Residue replacements in a nanobody directed at a bacterial post-transcriptional regulator

The target is a post-transcriptional regulator from Halobacillus dabanensis, possibly a single domain of it.

Target sequence: MDRNTLAYYLEDLWSKGFKLSDEDVQFIYFGKNSTNATEWKTIIALRMTLKIQKSFDPSFFISVLEYVSSPHIKQKRQAYEAIESRLSIAETTNH

Starting nanobody, numbered sequentially along the chain: QVQLVESGGGLVQPGGSLRLSCAASGFDFSRADVGWYRQAPGKQRELVARFYLSIMASYADSVKGRFTISGDNAKNTVYLQMNSLKPEDTAVYYCNAKTSDFLTNSRRYDYWGQGTQVTVSS

Modelled complex:
Amino acid sequence: MDRNTLAYYLEDLWSKGFKLSDEDVQFIYFGKNSTNATEWKTIIALRMTLKIQKSFDPSFFISVLEYVSSPHIKQKRQAYEAIESRLSIAETTNH
Amino acid sequence: QVQLVESGGGLVQPGGSLRLSCAASGFDFSRADVGWYRQAPGKQRELVARFYLSIMASYADSVKGRFTISGDNAKNTVYLQMNSLKPEDTAVYYCNAKTSDFLTNSRRYDYWGQGTQVTVSS
């Protein structure tokens, strides 16, 4: 199994005790397809959603996915840096 | 101030229909994860239907084919159409909305209405 696929990542989450419902998984694939996101961008958006929100939050996931789906982001490090930079700005404006 | 107000509950005979409404003020349902939950006496609250950002609906097995969730973005309202009602559908029905937005608000918000009673009895 290719370790860089969304399917592998979801199986890995399940084996580690992250219990995403079937409906959550369906929504993740819907989001990937609607934004034309790559596998690795989808994984990053999901990973960051789980890290920040401590659970699967569909509205947060979609907004991160839309943000990193920019064609200007071509590497994983760029995606993580973009997300972390935007979080710093959002914290400043969320009094 | 955010407020969720459920309505449309009542007493109905088996086989009947009801439409529940959940009207929101202070936030936008179209960007929220909306759920209808129910709680019968002596039981735990259970998810009945979920509306992912007004796009994708899902249902508990016990209500599939009988209940339909829908929305009216202009009225900022989500509906639960309940057909072919059974005595086991008797419960207080609650509207729930969860939202957060990476770009505008990183905080997670979780709002509940006060509930509306549905009673299915002869």

All structures and binding outcomes described here are computed, and none has been measured.

The first step puts serine in place of Asp33 in the binder's CDR1 loop and glycine in place of Ser106 in CDR3. The prediction is a worse binder. In the parent sequence, meaning the best design so far, Asp33 rests against the target's Pro58, and the backbone of Ser106 forms a hydrogen bond with the target's Gln53. The variant has no reliable modelled pose, and with two changes made together, neither can be singled out. The parent sequence is kept.

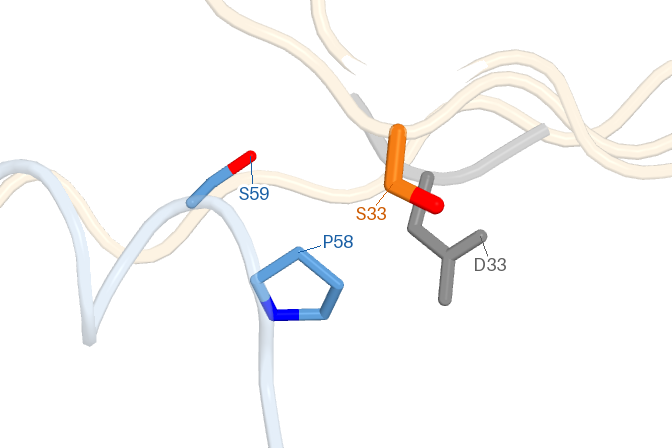
Serine in place of Asp33 near the target's Pro58 and Ser59, with the old side chain gray, the new one orange and target residues blue. Only one of the repeated predictions is pictured each time, with dashes for its possible hydrogen bonds; some don't hold up in repeat predictions, and the text doesn't count them.

Relative to the parent sequence, asparagine in place of Asp33 makes the nanobody a much poorer predicted binder. Asparagine is nearly the same size as aspartate but is uncharged, and the variant cannot be placed on the target with confidence. The charge may matter, although the original contact with the target's Pro58 does not explain so large an effect.

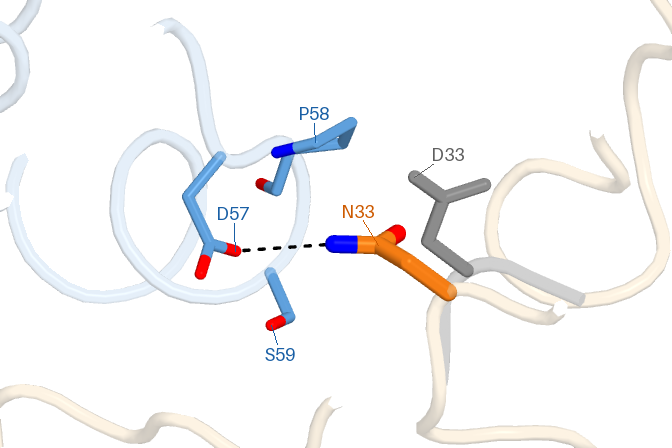
Asparagine in place of Asp33, with the target's Asp57, Pro58 and Ser59.

With tyrosine in place of Phe102 in CDR3, the computed interaction is severely undermined. The parent's ring lies among the target's Phe60, Ser63, Val64, Tyr67, Ile83, Arg86 and Leu87, and its backbone bonds to Ser63. Tyrosine adds only a hydroxyl, yet no dependable pose results. This largely hydrophobic pocket probably has little room for an extra atom, particularly a polar one.

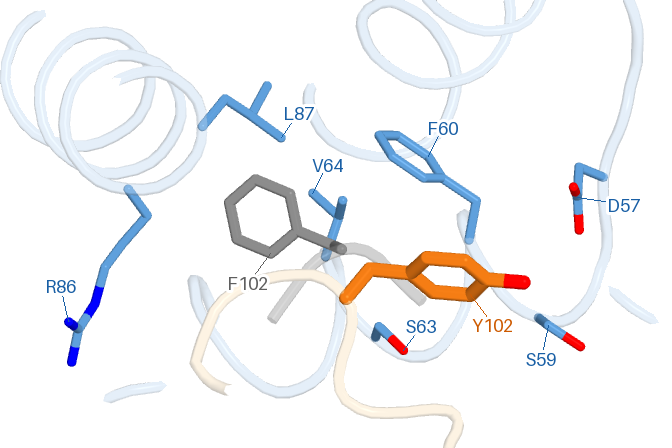
Tyrosine in place of Phe102, with the target's Asp57, Ser59, Phe60, Ser63, Val64, Arg86 and Leu87.

If the binder takes glycine in place of Ser106 alone, its complex is expected to form less readily. This replacement is therefore unfavorable even without the change at position 33 that accompanied it earlier. Glycine could in principle keep the backbone hydrogen bond to the target's Gln53, but the variant's pose is uncertain. Added flexibility may loosen the part of CDR3 that presents this bond.

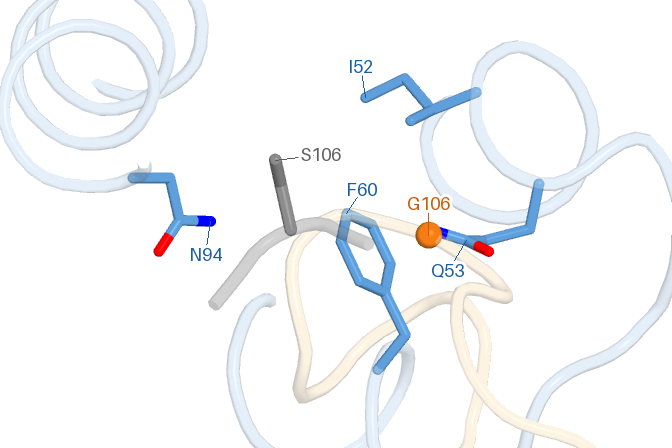
Glycine in place of Ser106, laid onto the parent's pose, with the target's Ile52, Gln53, Phe60 and Asn94.

The next step puts aspartate in place of Ser100 in CDR3, and the prediction is a far worse binder. Ser100 forms a hydrogen bond with the target's Asp57, bonds through its backbone to Ser59 and Phe60, and lies against Phe60. No convincing pose is found with aspartate. A likely reason is that a hydrogen bond donor gives way to a negative charge, which the target's Asp57 would repel.

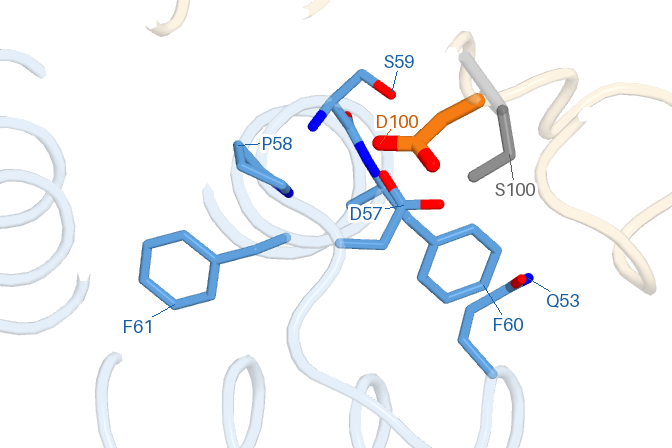
Aspartate in place of Ser100, laid onto the parent's pose, with the target's Gln53 and Asp57 through Phe61.

Compared with the parent sequence, aspartate in place of Ser100 together with glutamate in place of Leu103 makes a much poorer predicted binder. Leu103 normally lies against the target's Tyr67 and Arg86 and bonds to Arg86 through its backbone. Glutamate might seem a natural partner for that arginine, but it does not restore a reliable pose. Since Asp100 is so damaging alone, this step says little about position 103.

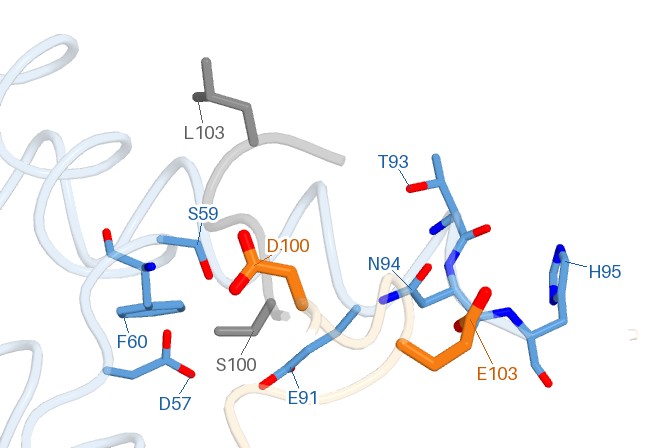
Aspartate in place of Ser100 and glutamate in place of Leu103, laid onto the parent's pose, with the target's Asp57, Ser59, Phe60, Glu91, Thr93, Asn94 and His95.

Owing to glycine in place of Met56 in CDR2, the modelled interaction is greatly weakened. Methionine stretches along a target helix, touching Glu23, Gln26 and Phe27. Glycine has no side chain to cover this surface, and that loss plausibly explains why the variant finds no well-defined position on the target.

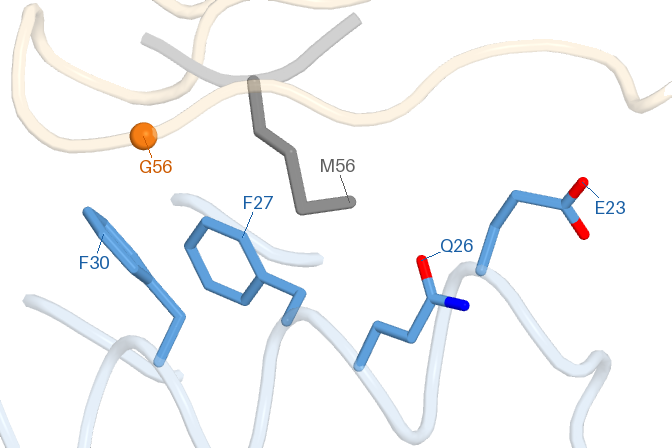
Glycine in place of Met56, with the target's Glu23, Gln26, Phe27 and Phe30.

If the binder receives lysine in place of Arg31 in CDR1 and valine in place of Leu53 in CDR2, its complex is predicted to form about as readily as before. Arg31 only grazes the target's Ser59, Ser63 and Glu66, and lysine grazes just Ser59. Valine keeps leucine's contacts with the target's Phe27, Pro58 and Ser59 but no longer reaches Ile62. The binder's Tyr52 also loses its hydrogen bond to the backbone of the target's Asp24. These conservative changes appear tolerated as a pair, but they offer no gain and are not carried forward.

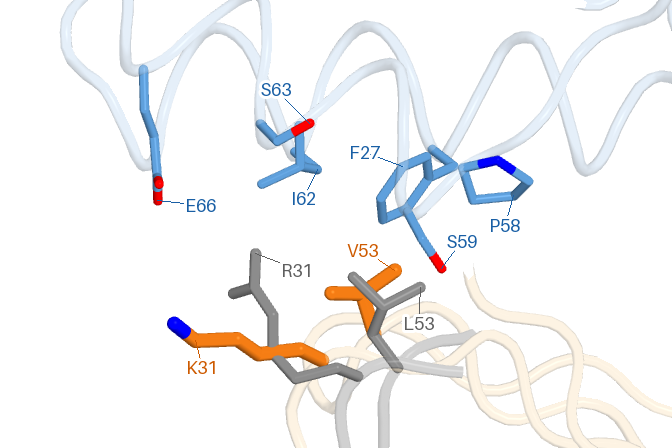
Valine in place of Leu53 and lysine in place of Arg31, with the target's Phe27, Pro58, Ser59, Ile62, Ser63 and Glu66.

Another step puts proline in place of Met56. The result is a far worse binder by prediction, with no trustworthy pose. Proline restricts the backbone where glycine frees it, yet both are unfavorable. What they share is an inability to match methionine's reach across the target's Glu23, Gln26 and Phe27, which suggests that the side chain itself matters.

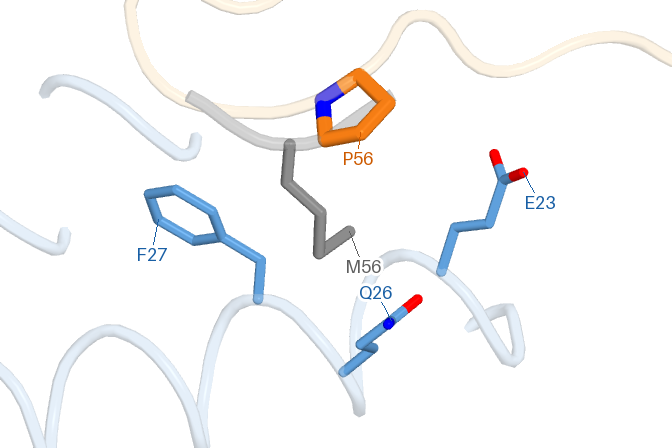
Proline in place of Met56, with the target's Glu23, Gln26 and Phe27.

Relative to the parent sequence, tryptophan in place of Phe102 gives a much poorer binder in the model. The larger ring system yields no secure placement in the pocket lined by the target's Phe60, Val64, Tyr67, Ile83 and Leu87. Together with the tyrosine result, this implies a close fit around phenylalanine, with little tolerance for added bulk or polar groups.

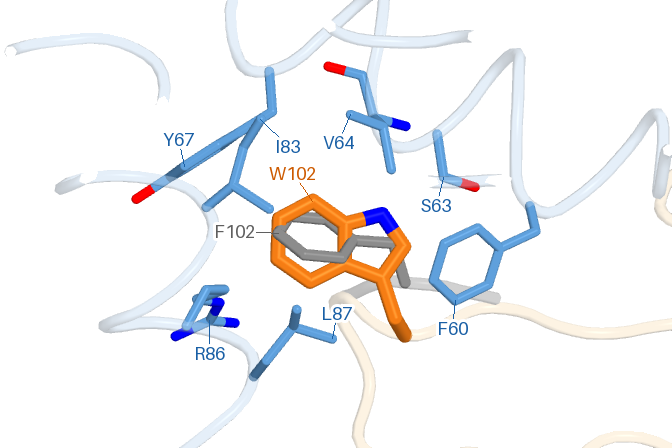
Tryptophan in place of Phe102, with the target's Phe60, Ser63, Val64, Tyr67, Ile83, Arg86 and Leu87.

With phenylalanine in place of Leu53, the predicted interaction is undermined. Leucine fits among the target's Phe27, Pro58, Ser59 and Ile62, whereas the variant's position is left unresolved. Since the smaller valine is tolerated in an earlier pair, a rigid aromatic ring is probably too bulky for this space.

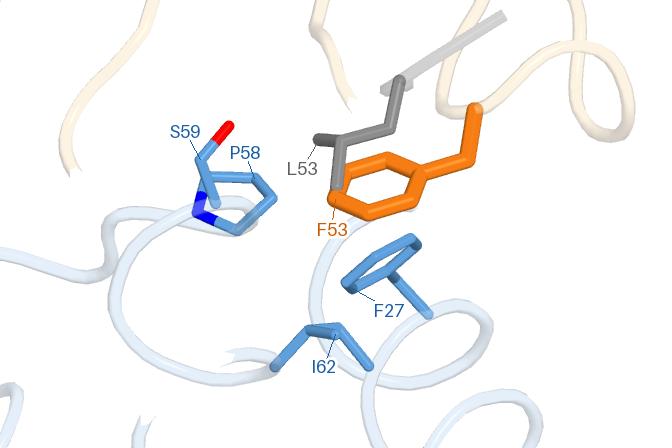
Phenylalanine in place of Leu53, with the target's Phe27, Pro58, Ser59 and Ile62.

If the binder has histidine in place of Tyr52 in CDR2 and alanine in place of Ser106, its complex is expected to form far less readily. Tyr52 lies against the target's Glu23, Phe27 and Pro58 and forms hydrogen bonds with both the side chain and backbone of Asp24. Histidine offers a smaller, more polar ring, while alanine removes the hydroxyl from the residue whose backbone meets the target's Gln53. No firm pose emerges, and either replacement could be responsible.

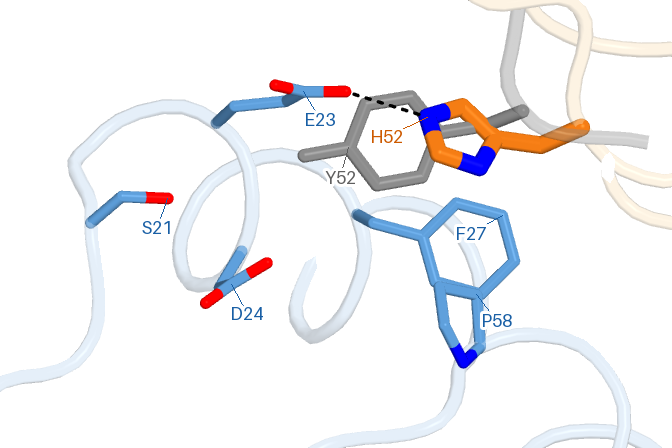
Histidine in place of Tyr52, with the target's Ser21, Glu23, Asp24, Phe27 and Pro58.

The following step puts glycine in place of Asp33, giving a worse predicted binder. No side chain remains to meet the target's Pro58, and the pose is again doubtful. Every replacement tried here removes a negative charge, but the contacts do not reveal why glycine costs less than the closely similar asparagine.

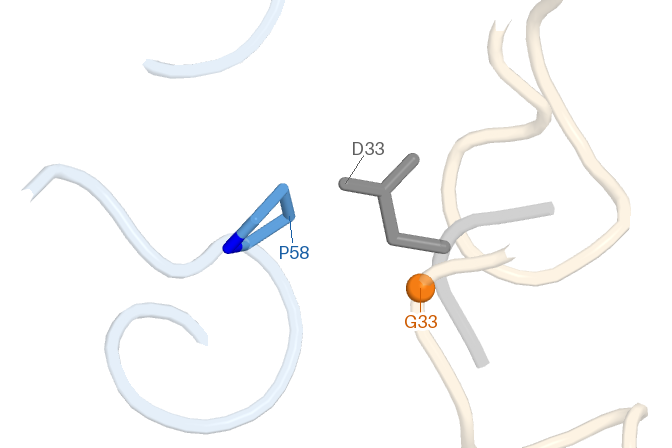
Glycine in place of Asp33, with the target's Pro58.

Compared with the parent sequence, tryptophan in place of Tyr52 makes the nanobody a much better predicted binder. Tryptophan retains the contacts with the target's Glu23, Phe27 and Pro58, and it packs against Asp24 where tyrosine forms hydrogen bonds. The binder's Ile55 now reaches the target's Phe27 as well. Meanwhile, the binder's Arg50 loses its salt bridge with Asp24, and Asp33 no longer rests on Pro58. Broader ring packing apparently outweighs these losses, perhaps because polar bonds at a protein surface must compete with water. This variant becomes the parent sequence.

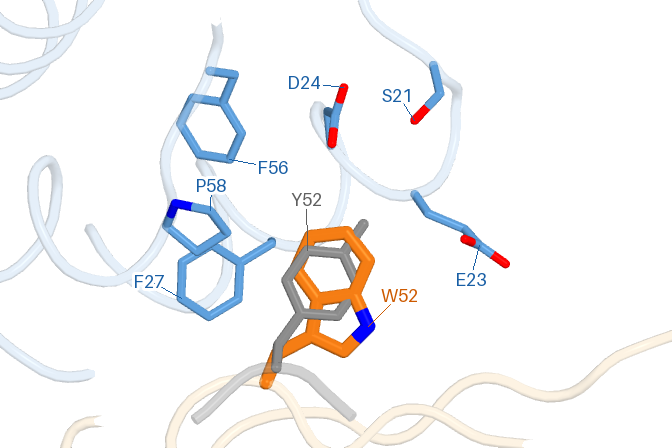
Tryptophan in place of Tyr52, with the target's Ser21, Glu23, Asp24, Phe27, Phe56 and Pro58.

Owing to isoleucine in place of Met56, the computed interaction is severely weakened. In the new parent, methionine touches the target's Phe30 as well as Glu23, Gln26 and Phe27. Isoleucine is also hydrophobic, but it is shorter and branches close to the backbone, and it gives no credible pose. All the results here point to a need for a long, flexible side chain. Met56 stays.

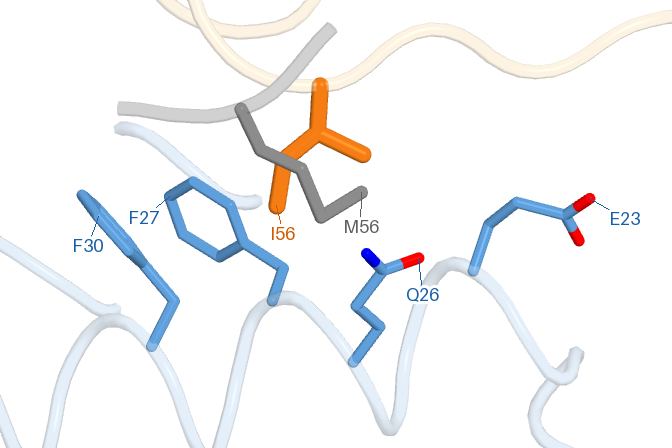
Isoleucine in place of Met56, with the target's Glu23, Gln26, Phe27 and Phe30.

If the binder takes glycine in place of Asn105 in CDR3, its complex is predicted to form more readily. Asparagine merely brushes the target's Asn94, while glycine comes lightly up against Phe60, Leu87, Ala90 and Glu91. The neighboring Ser106 gains backbone and side-chain hydrogen bonds to the target's Glu91, although Ser100 loses its backbone bond to Phe60. Removing the side chain may let the loop settle closer to the target. Gly105 joins Trp52 in the parent sequence.

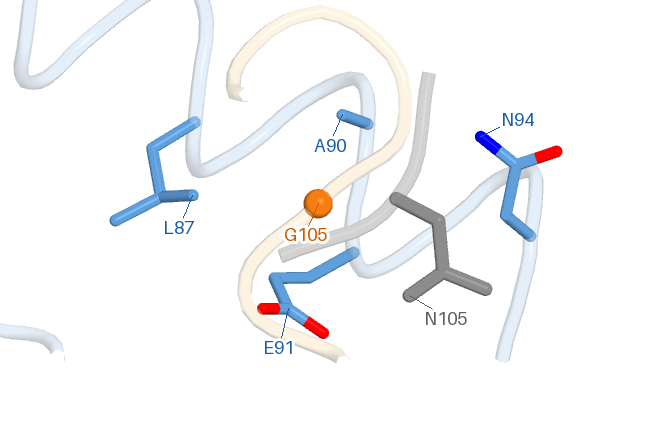
Glycine in place of Asn105, with the target's Leu87, Ala90, Glu91 and Asn94.

A further step puts valine in place of Leu53 and threonine in place of Ser106, and the prediction is a better binder. Valine keeps the contacts with the target's Phe27, Pro58 and Ile62 but gives up Ser59. Threonine preserves the backbone bond to the target's Gln53 and loses the bonds to Glu91, while gaining a contact with Ile52 that would suit its extra methyl group. Elsewhere in the binder, Ile55 gains contacts with the target's Ser34 and Ile62, the backbone of Asp33 bonds to Ser59, and Thr104 loses a backbone bond to Asn94. Valine's earlier neutral result involves a different parent and partner, so the gain cannot be assigned to either replacement. Both are kept.

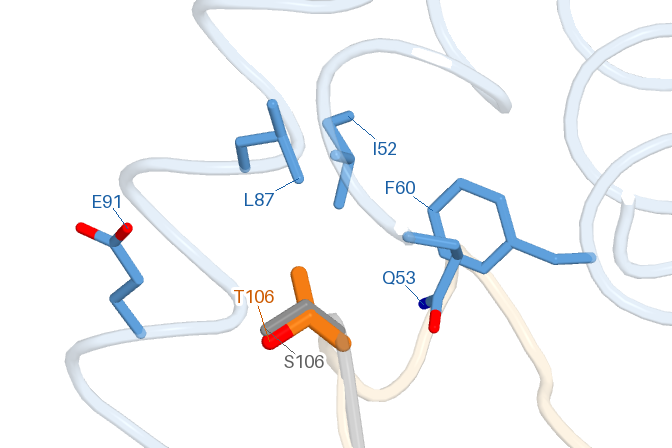
Threonine in place of Ser106, with the target's Ile52, Gln53, Phe60, Leu87 and Glu91.

The best design overall carries Trp52, Val53, Gly105 and Thr106. It is predicted to bind far better than the starting nanobody, and its interface is modelled with confidence.

Final sequence: QVQLVESGGGLVQPGGSLRLSCAASGFDFSRADVGWYRQAPGKQRELVARFWVSIMASYADSVKGRFTISGDNAKNTVYLQMNSLKPEDTAVYYCNAKTSDFLTGTRRYDYWGQGTQVTVSS

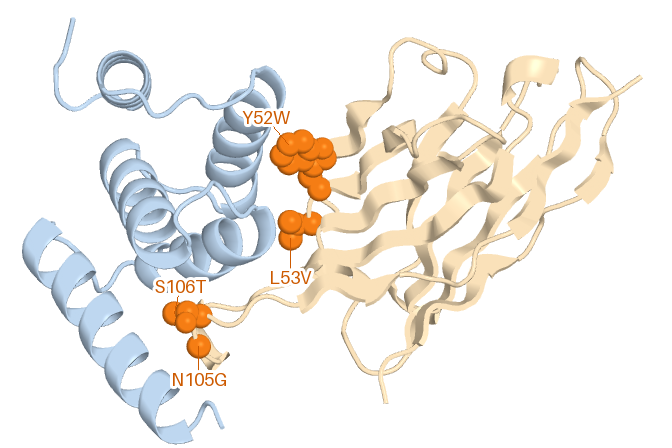
The final complex, with the target pale blue, the binder pale orange and the side chains that differ from the start shown as orange spheres.

For this target, the predictions favor close packing on two largely hydrophobic patches. CDR2 covers the one around the target's Phe27, Phe30, Pro58 and Ile62, using a broad tryptophan ring at binder position 52, aliphatic side chains at 53 and 55, and a long methionine at 56. CDR3 fills the other with Phe102, set among the target's Phe60, Val64, Tyr67, Ile83 and Leu87, with Leu103 alongside on Tyr67 and Arg86.

Around these patches, the predictions favor retaining the binder's Asp33 and the small, neutral Ser100, with glycine at 105 and, in combination with Val53, threonine at 106. In the final model, polar contacts complete the interface: the binder's Arg31 pairs with the target's Glu66, and Arg108 bonds to Gln53 and Ser55. The predictions disfavor larger or more polar rings at binder position 102, an aromatic ring at 53, a negative charge at 100, shorter side chains at 56 and glycine at 106.